Engineer: The target is an FlgO domain-containing protein from a Pseudomonadota bacterium: MKMAPLPDDGLICRVAVLPFANEASYSQADNIFGRVFVSELINTGFLLSQEGDVRKILKQMMVIPGLMPSVEQLRAIADRLGVQVIVIGSVVEMRDKDRYGQKLDPSAAVILRIIEADSGRTLWTTYARREGKEYRKVMHFGLINSVTALSEKMAAEIIETWFEGGVKKCAE

The starting design is a 74-residue minibinder: MEELYERIKERLRDIFIRIMKALYKILRKMSESGASEEDVMIVVMIMDIVEEEYNEIMRELDEIARREREREEQ

Here is the predicted structure of the unmutated complex.
């Protein structure tokens, strides 16, 4: 994975998160991970574009979830929403049952791209795959037994790696 | 002439979408089978290359169409 130099010394304020693509076999994977990821960004303090505004613009441009928009489309999204960064995500795995319907330790995998809005350049690409058991350190803490709870832990970890990679929230 | 460039772009977009969907299918199968992060990132790198080249070709087609339009207006 390559990370391009961050804009403005890593000061990233306003972000648009595009609707995630569902490339998993779990029918609500995009909604589950997408909603959780947006919530975690808000809780961390990023300034996100409103979901309704993002969806309206993408519908008008016929952008396909999970696929890189054209540079022209990215520029239009950035101009209309006033964002520095656009996040494009796809859920590639989400499971909590085997092929016979029996409960499994939950698993999920996502691909995220962080796009510099002005240039259309990919700043960072992340692949993350986790299973609920990977968080089990103490039985009464870290018990992850649902795809939603797993997604929450994954989202927090992914965002933390952004800070480790040099991303800084705007002070105000 | 504009119609020709638009038809080429439509075919290129269709090919792009088909390739990306196949790559996502591969990624799902790799993820479900526990493939290493190193192997998965090779496929992700291929996706990045495909996306970068697709967008560059589309930009070049738009530029060519613009220049032809300007020549015809002169």
């Amino acid at each position: 994975m390559k990370m391009a130099p961050l804009p403005d010394d890593g000061l990233i304020c306003r972000v648009a998160v595009l609707p995630f693509a569902n490339e998993a076999s779990y029918s609500q994977a995009d909604n589950i991970f997408g909603r959780v990821f947006v919530s975690e960004l808000i809780n961390t303090g990023f300034l996100l574009s409103q979901e309704g505004d993002v969806r309206k613009i993408l519908k008008q441009m016929m952008v396909i979830p999970g696929l890189m928009p054209s540079v022209e489309q990215l520029r239009a999204i950035a101009d209309r929403l006033g964002v520095q960064v656009i996040v494009i995500g796809s859920v590639v795995e989400m499971r909590d049952k085997d092929r016979y319907g029996q409960k499994l330790d939950p698993s999920a995998a996502v691909i995220l791209r962080i796009i510099e809005a002005d240039s259309g350049r990919t700043l960072w690409t992340t692949y993350a795959r986790r299973e609920g058991k990977e968080y089990r350190k103490v039985m009464h803490f870290g018990l992850i037994n649902s795809v939603t709870a797993l997604s929450e832990k994954m989202a927090a970890e992914i965002i933390e790696t952004w800070f480790e990679g040099g991303v800084k929230k705007c002070a105000e | 002439m504009e119609e020709l460039y638009e038809r080429i772009k439509e075919r290129l977009r269709d090919i792009f979408i088909r390739i990306m969907k196949a790559l996502y299918k591969i990624l799902r199968k790799m993820s479900e089978s526990g493939a290493s992060e190193e192997d998965v990132m090779i496929v992700v790198m291929i996706m990045d290359i495909v996306e970068e080249e697709y967008n560059e070709i589309m930009r070049e087609l738009d530029e060519i169409a613009r220049r032809e339009r300007e020549r015809e207006e002169q």

How does it sit?

Analyst: All structures and binding changes here are computed predictions, not measurements. On binder helix 1, Phe16, Ile17 and Met20 rest on the target loop carrying Ile64 and Leu67, while Tyr24, Leu27 and Ser31 lie across target strands. On helix 2, Val40 meets target Tyr127, and Asp48 and Glu51 form salt bridges with target Arg113.

Engineer: Which way does affinity shift with lysine in place of the binder's Arg28 and glycine in place of Val40?

Analyst: Upward; predicted affinity rises. Lys28 keeps arginine's contact with target Ala24 and adds a hydrogen bond to Ser25. Gly40 only grazes target Tyr127, while binder Leu27 now reaches that ring and target Val92. Removing valine may let the helices settle closer, though neither edit is isolated. Both carry forward into the template, the best design so far.

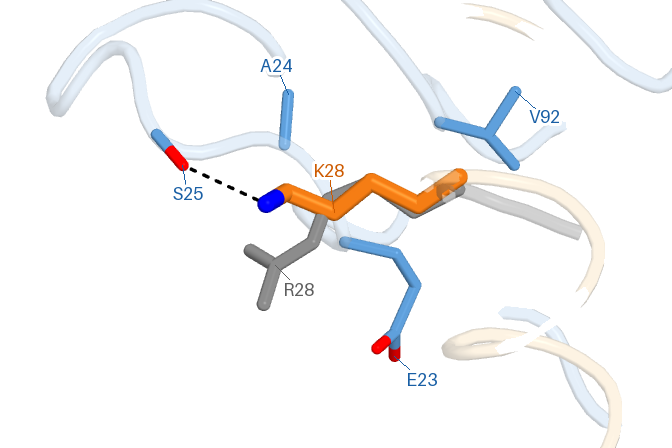
Lysine in place of Arg28 near target Ala24 and Ser25, with the old side chain gray, the new orange and target residues blue. In every panel, a dashed line is a polar contact in that particular model; a bond that most other predictions lack is treated as absent in the text.

Engineer: Would valine in place of Tyr24 and glutamine in place of Glu37 mature affinity?

Analyst: No, they erode predicted affinity. Valine still touches target Glu23 but loses tyrosine's hydrogen bonds to Gly66 and Ser90. Gln37 keeps a bond to the target's Arg129 backbone but, being neutral, gives up the salt bridge to Arg130. Either loss could matter.

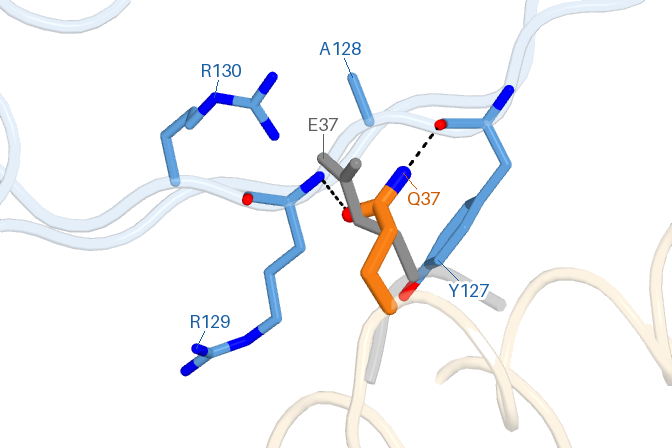
Glutamine in place of Glu37, beside target Tyr127, Arg129 and Arg130.

Engineer: What is the verdict on glutamate in place of Arg7, phenylalanine in place of Met41 and lysine in place of Asp62?

Analyst: Neutral; modelled binding is flat, so the template stays. Position 7 has no lasting target contact either way. Phe41 keeps target Thr125 and trades Met1 and Thr126 for Lys2 and Met3. Lys62 gains a salt bridge to target Glu72, without lifting the candidate overall.

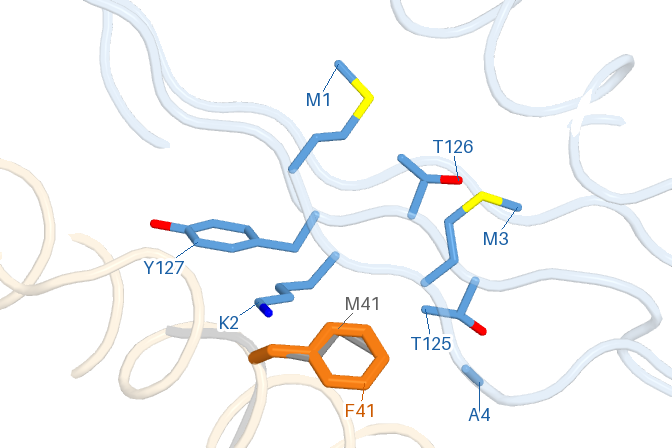
Phenylalanine in place of Met41, near target Met1, Lys2, Met3 and Thr125.

Engineer: Predict the direction for threonine in place of Lys28 and tyrosine in place of Glu37.

Analyst: Sharply downward in the prediction. Thr28 leaves target Ala24 and Ser25 for backbone bonds with Glu23 and Val92. Tyr37 leans on target Tyr127, abandoning Arg129 and Arg130. Binder Met41, Val44 and Asp48 also lose contacts, suggesting that helix 2 loosens.

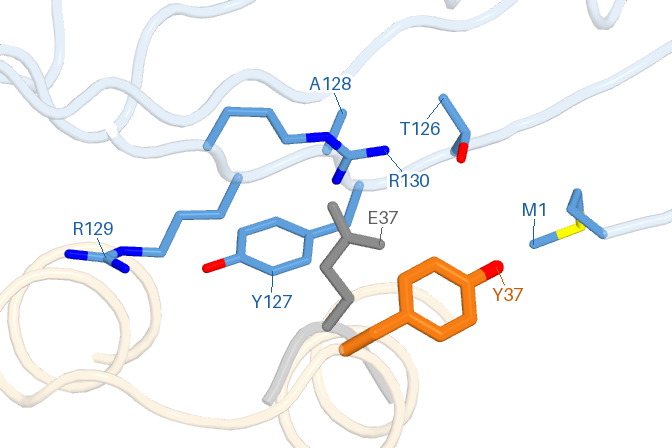
Tyrosine in place of Glu37, beside the target stretch from Thr126 to Arg130.

Engineer: Are arginine in place of Lys29 and phenylalanine in place of Met41 affinity-maturing?

Analyst: No, computed affinity stays level. Neither side chain at position 29 engages the target steadily. Phe41 touches target Met1 and Thr125 as methionine does, so one hydrophobic residue seems to stand in for the other.

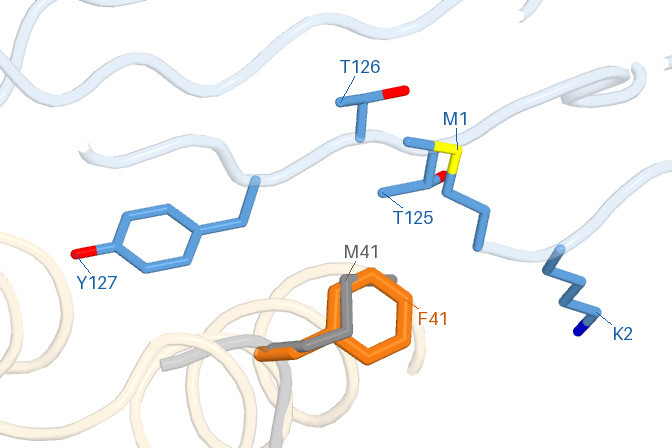
Phenylalanine in place of Met41, near target Met1, Thr125 and Thr126.

Engineer: How would you judge tyrosine in place of Phe16 and lysine in place of Glu51?

Analyst: Neutral; expected binding is about the same. Tyr16 leaves target Leu67 and merely brushes Met68. Lys51 stays against target Met68 and bonds to Thr122, but loses glutamate's backbone bond and its salt bridge to Arg113. That bridge appears dispensable.

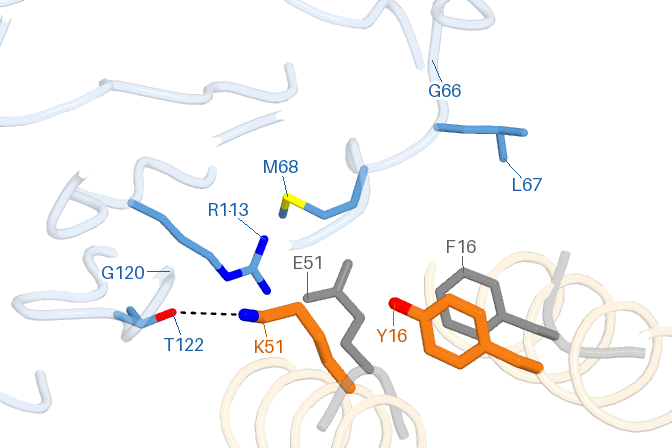
Lysine in place of Glu51 and tyrosine in place of Phe16, with target Leu67, Met68, Arg113 and Thr122.

Engineer: Where does affinity go with alanine in place of Lys28, glutamate in place of Ser31 and serine in place of Asp48?

Analyst: Predicted affinity falls steeply, and the binder sits differently. Ala28 and Glu31 end up near target Ser146 and Thr148, and Ser48 bonds to target Arg35 instead of Arg113. In the template, Ser31 hydrogen-bonds to target Glu93, Tyr127 and Arg129. A larger, negative residue may fit badly beside Glu93, but all three edits could contribute.

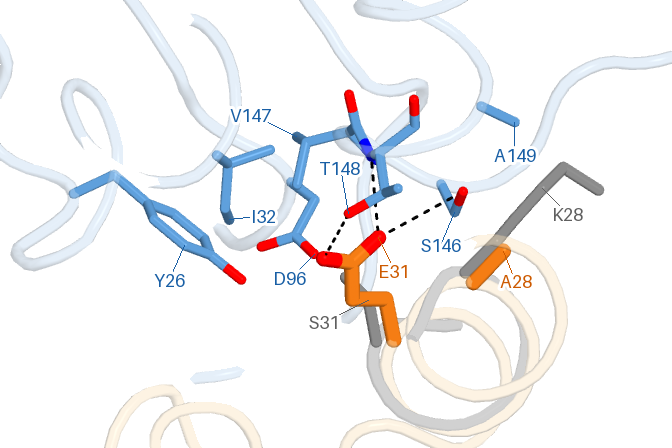
Glutamate in place of Ser31 and alanine in place of Lys28 near target Ser146 to Ala149, with the old binder laid onto the new pose.

Engineer: Do glutamate in place of Val44 and glutamate in place of Asp48 improve affinity?

Analyst: No, predicted binding is far worse, with no reliable placement of the binder. The template's Val44 lies against target Ile111 and Tyr127, where burying a charge is probably costly. Its Asp48 bonds to target Arg113 and Thr125, an arrangement a longer side chain might upset.

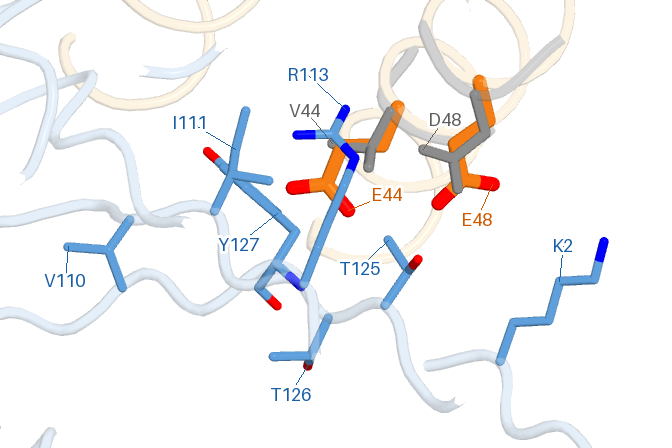
Glutamates in place of Val44 and Asp48, laid onto the template's pose near target Ile111, Arg113, Thr125 and Tyr127.

Engineer: What verdict goes to asparagine in place of Glu32 and phenylalanine in place of Met47?

Analyst: Unfavourable; modelled binding goes down. The shorter Asn32 scarcely reaches target Glu93 and Arg95, both of which glutamate contacts. Phe47 meets target Ile111 as methionine does. Its rigid ring may fit less well, but the contacts don't settle the cause.

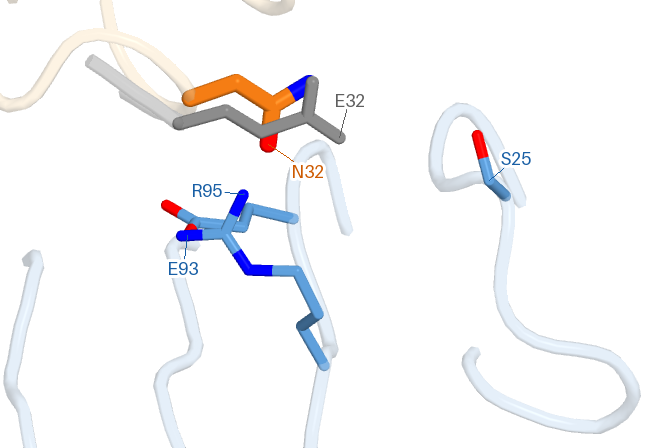
Asparagine in place of Glu32, near target Glu93 and Arg95.

Engineer: Which direction for tyrosine in place of Lys28 and serine in place of Asp48?

Analyst: Downward; affinity is expected to drop. Tyr28 preserves the bond to target Ser25 and touches Val92, but short, neutral Ser48 loses the bonds to target Arg113 and Thr125. Binder Glu32 also comes away from target Glu93 and Arg95. Those losses plausibly outweigh the new packing.

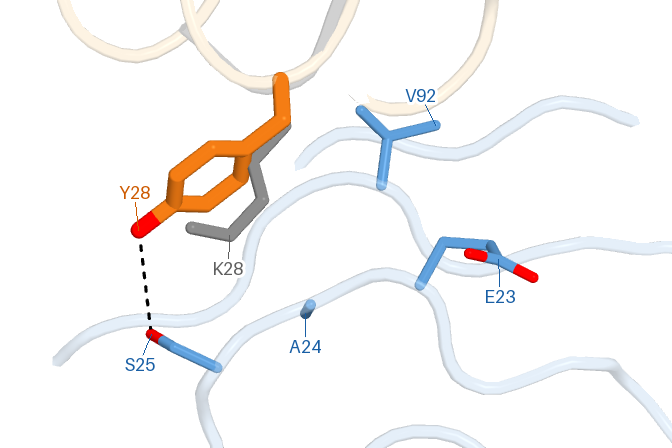
Tyrosine in place of Lys28, near target Ser25 and Val92.

Engineer: Would proline in place of Leu27 and asparagine in place of Glu37 count as maturing?

Analyst: No, they severely erode predicted affinity, leaving the pose uncertain. The template's Leu27 nestles against target Val92, Ile111 and Tyr127; proline would cover less of that patch and could kink helix 1. Asn37 also lacks the charge to pair with target Arg130.

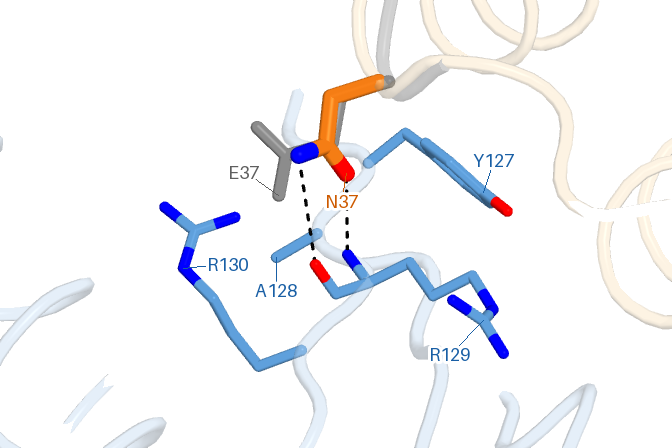
Asparagine in place of Glu37, with target Tyr127 to Arg130.

Engineer: Your verdict on tyrosine in place of Leu27 and arginine in place of Lys28?

Analyst: Strongly unfavourable; computed binding falls and no dependable pose emerges. The starting design accommodates Arg28 against target Ala24, so suspicion falls on Tyr27. Its bulky, polar-tipped ring may not fit where leucine meets target Val92, Ile111 and Tyr127.

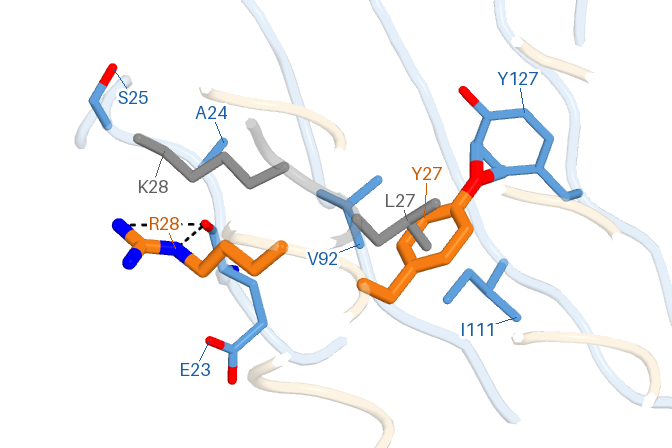
Tyrosine in place of Leu27 and arginine in place of Lys28, with target Ala24, Val92, Ile111 and Tyr127.

Engineer: How does affinity move with phenylalanine in place of Glu37 and threonine in place of Met47?

Analyst: Downward, by the prediction. Phe37 rests on target Tyr127 but cannot make glutamate's polar bonds to Arg129 and Arg130. Thr47 exchanges hydrophobic contact with target Ile111 for a hydrogen bond to Arg113. Binder Tyr24 loses its hydrogen bonds too, so the cost may be distributed.

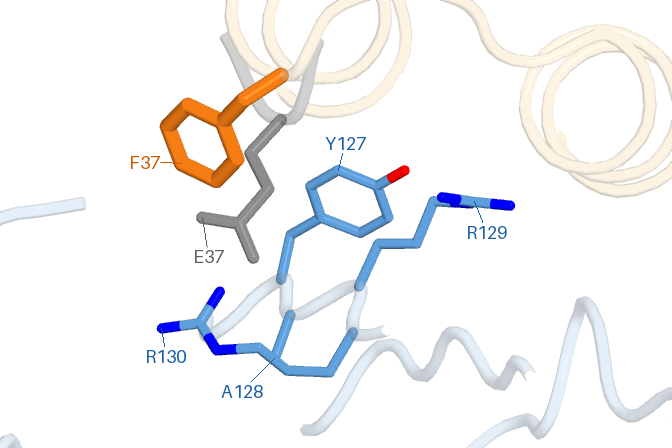
Phenylalanine in place of Glu37, beside target Tyr127, Arg129 and Arg130.

Engineer: Does affinity mature with lysine in place of Leu27, alanine in place of Glu32 and glutamine in place of Met47?

Analyst: No, expected affinity drops a long way, and the binder cannot be placed with confidence. Leu27 and Met47 both cover target Ile111 in the template, and charged or polar replacements probably suit that surface poorly. Ala32 also has less reach toward target Glu93 and Arg95.

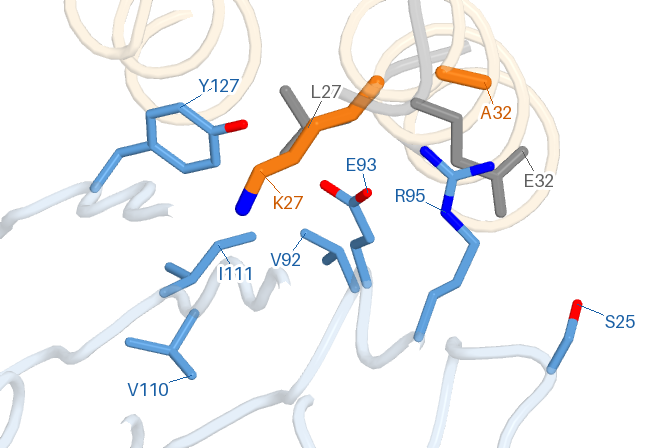
Lysine in place of Leu27 and alanine in place of Glu32, laid onto the template's pose near target Val92, Glu93, Arg95 and Ile111.

Engineer: How do you rate methionine in place of Tyr24, arginine in place of Glu32 and glutamine in place of Glu51?

Analyst: Favourable; predicted binding goes up. Met24 gives up tyrosine's hydrogen bonds and lies against target Glu23 and Val92, while binder Lys28 gains a salt bridge and a backbone bond with that Glu23. Arg32 only skims target Glu93 and Arg95, and Gln51 stays on target Met68 without bridging to Arg113. Flexible methionine may make room for the lysine's pairing, but no edit can be credited alone. All three carry forward as the new template.

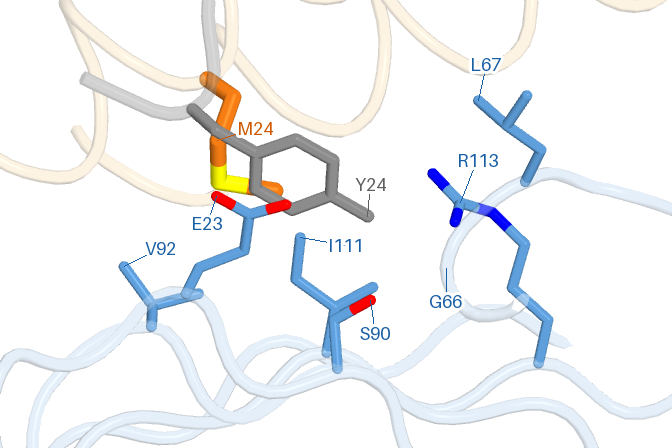
Methionine in place of Tyr24, near target Glu23, Gly66, Ser90 and Val92.

Engineer: Predict the shift for lysine in place of Met24 and proline in place of Lys28.

Analyst: Far downward in modelled affinity. Lys24 hardly reaches target Glu23 and leaves Val92. Pro28 still touches target Val92 but loses lysine's hold on Glu23, and it may distort the helix.

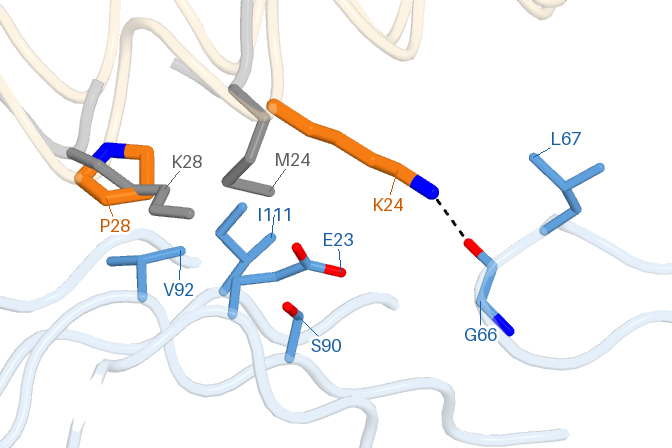
Lysine in place of Met24 and proline in place of Lys28, near target Glu23 and Val92.

Engineer: Would glutamate in place of Arg32, phenylalanine in place of Met41 and arginine in place of Ile42 mature affinity?

Analyst: No, predicted affinity stays flat. Glu32 recovers its contacts with target Glu93 and Arg95, Phe41 moves from target Met1 and Thr125 to Lys2, Met3 and Ala4, and position 42 remains unengaged. Binder Lys28 loses its salt bridge but regains target Ala24 and Ser25, so gains and losses may cancel.

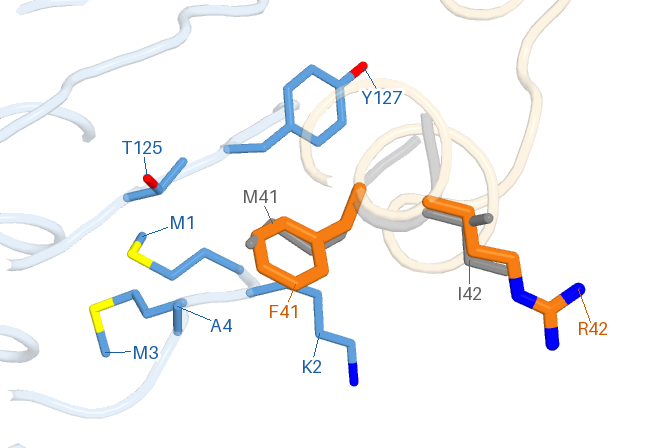
Phenylalanine in place of Met41 and arginine in place of Ile42, with target Met1 to Ala4 and Tyr127.

Engineer: What verdict fits asparagine in place of Arg13, leucine in place of Gln51 and leucine in place of Glu52?

Analyst: Neutral; computed binding is essentially unchanged. Asn13 loses only a glancing touch on target Ile64, Leu51 sits against target Met68 as glutamine does, and position 52 makes no persistent contact.

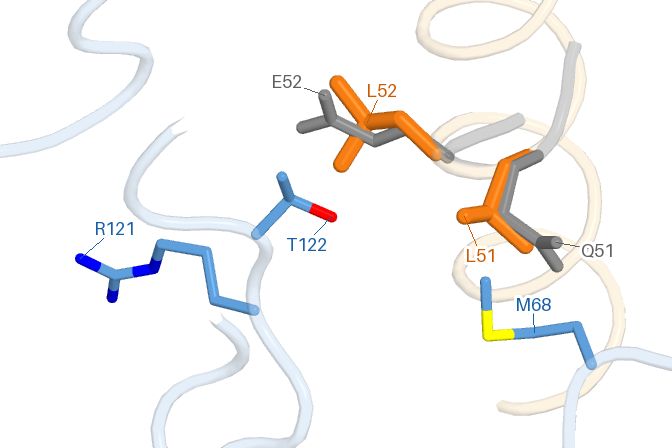
Leucines in place of Gln51 and Glu52, near target Met68, Arg121 and Thr122.

Engineer: Which candidate is best overall?

Analyst: The template carrying Met24, Lys28, Arg32, Gly40 and Gln51. Its interface is confidently modelled, and it is predicted to bind far better than the start: MEELYERIKERLRDIFIRIMKALMKILKKMSRSGASEEDGMIVVMIMDIVQEEYNEIMRELDEIARREREREEQ

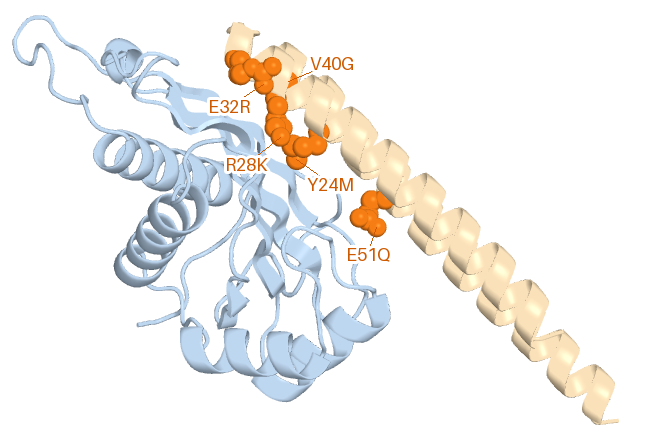
The whole final complex, with the target pale blue, the binder pale orange and side chains that differ from the start as orange spheres.

Engineer: What does this target want from a binder?

Analyst: The edits come in groups, so individual roles are inferred. The predictions favour hydrophobic side chains of moderate size over target Val92, Ile111 and Tyr127, supplied by binder Met24, Leu27, Val44 and probably Met47, with glycine at 40 perhaps allowing a close approach. Around that patch they favour complementary charges: binder Lys28 with target Glu23, binder Glu37 with target Arg130, and binder Asp48 with target Arg113. The binder's small Ser31 adds hydrogen bonds to target Glu93 and Arg129.

Binder position 41 accepts methionine or phenylalanine, 32 accepts glutamate or arginine, and 51 tolerates varied chemistry. The predictions disfavour candidates that put proline in helix 1, bring charge or extra bulk onto the hydrophobic patch, or replace Glu37 or Asp48.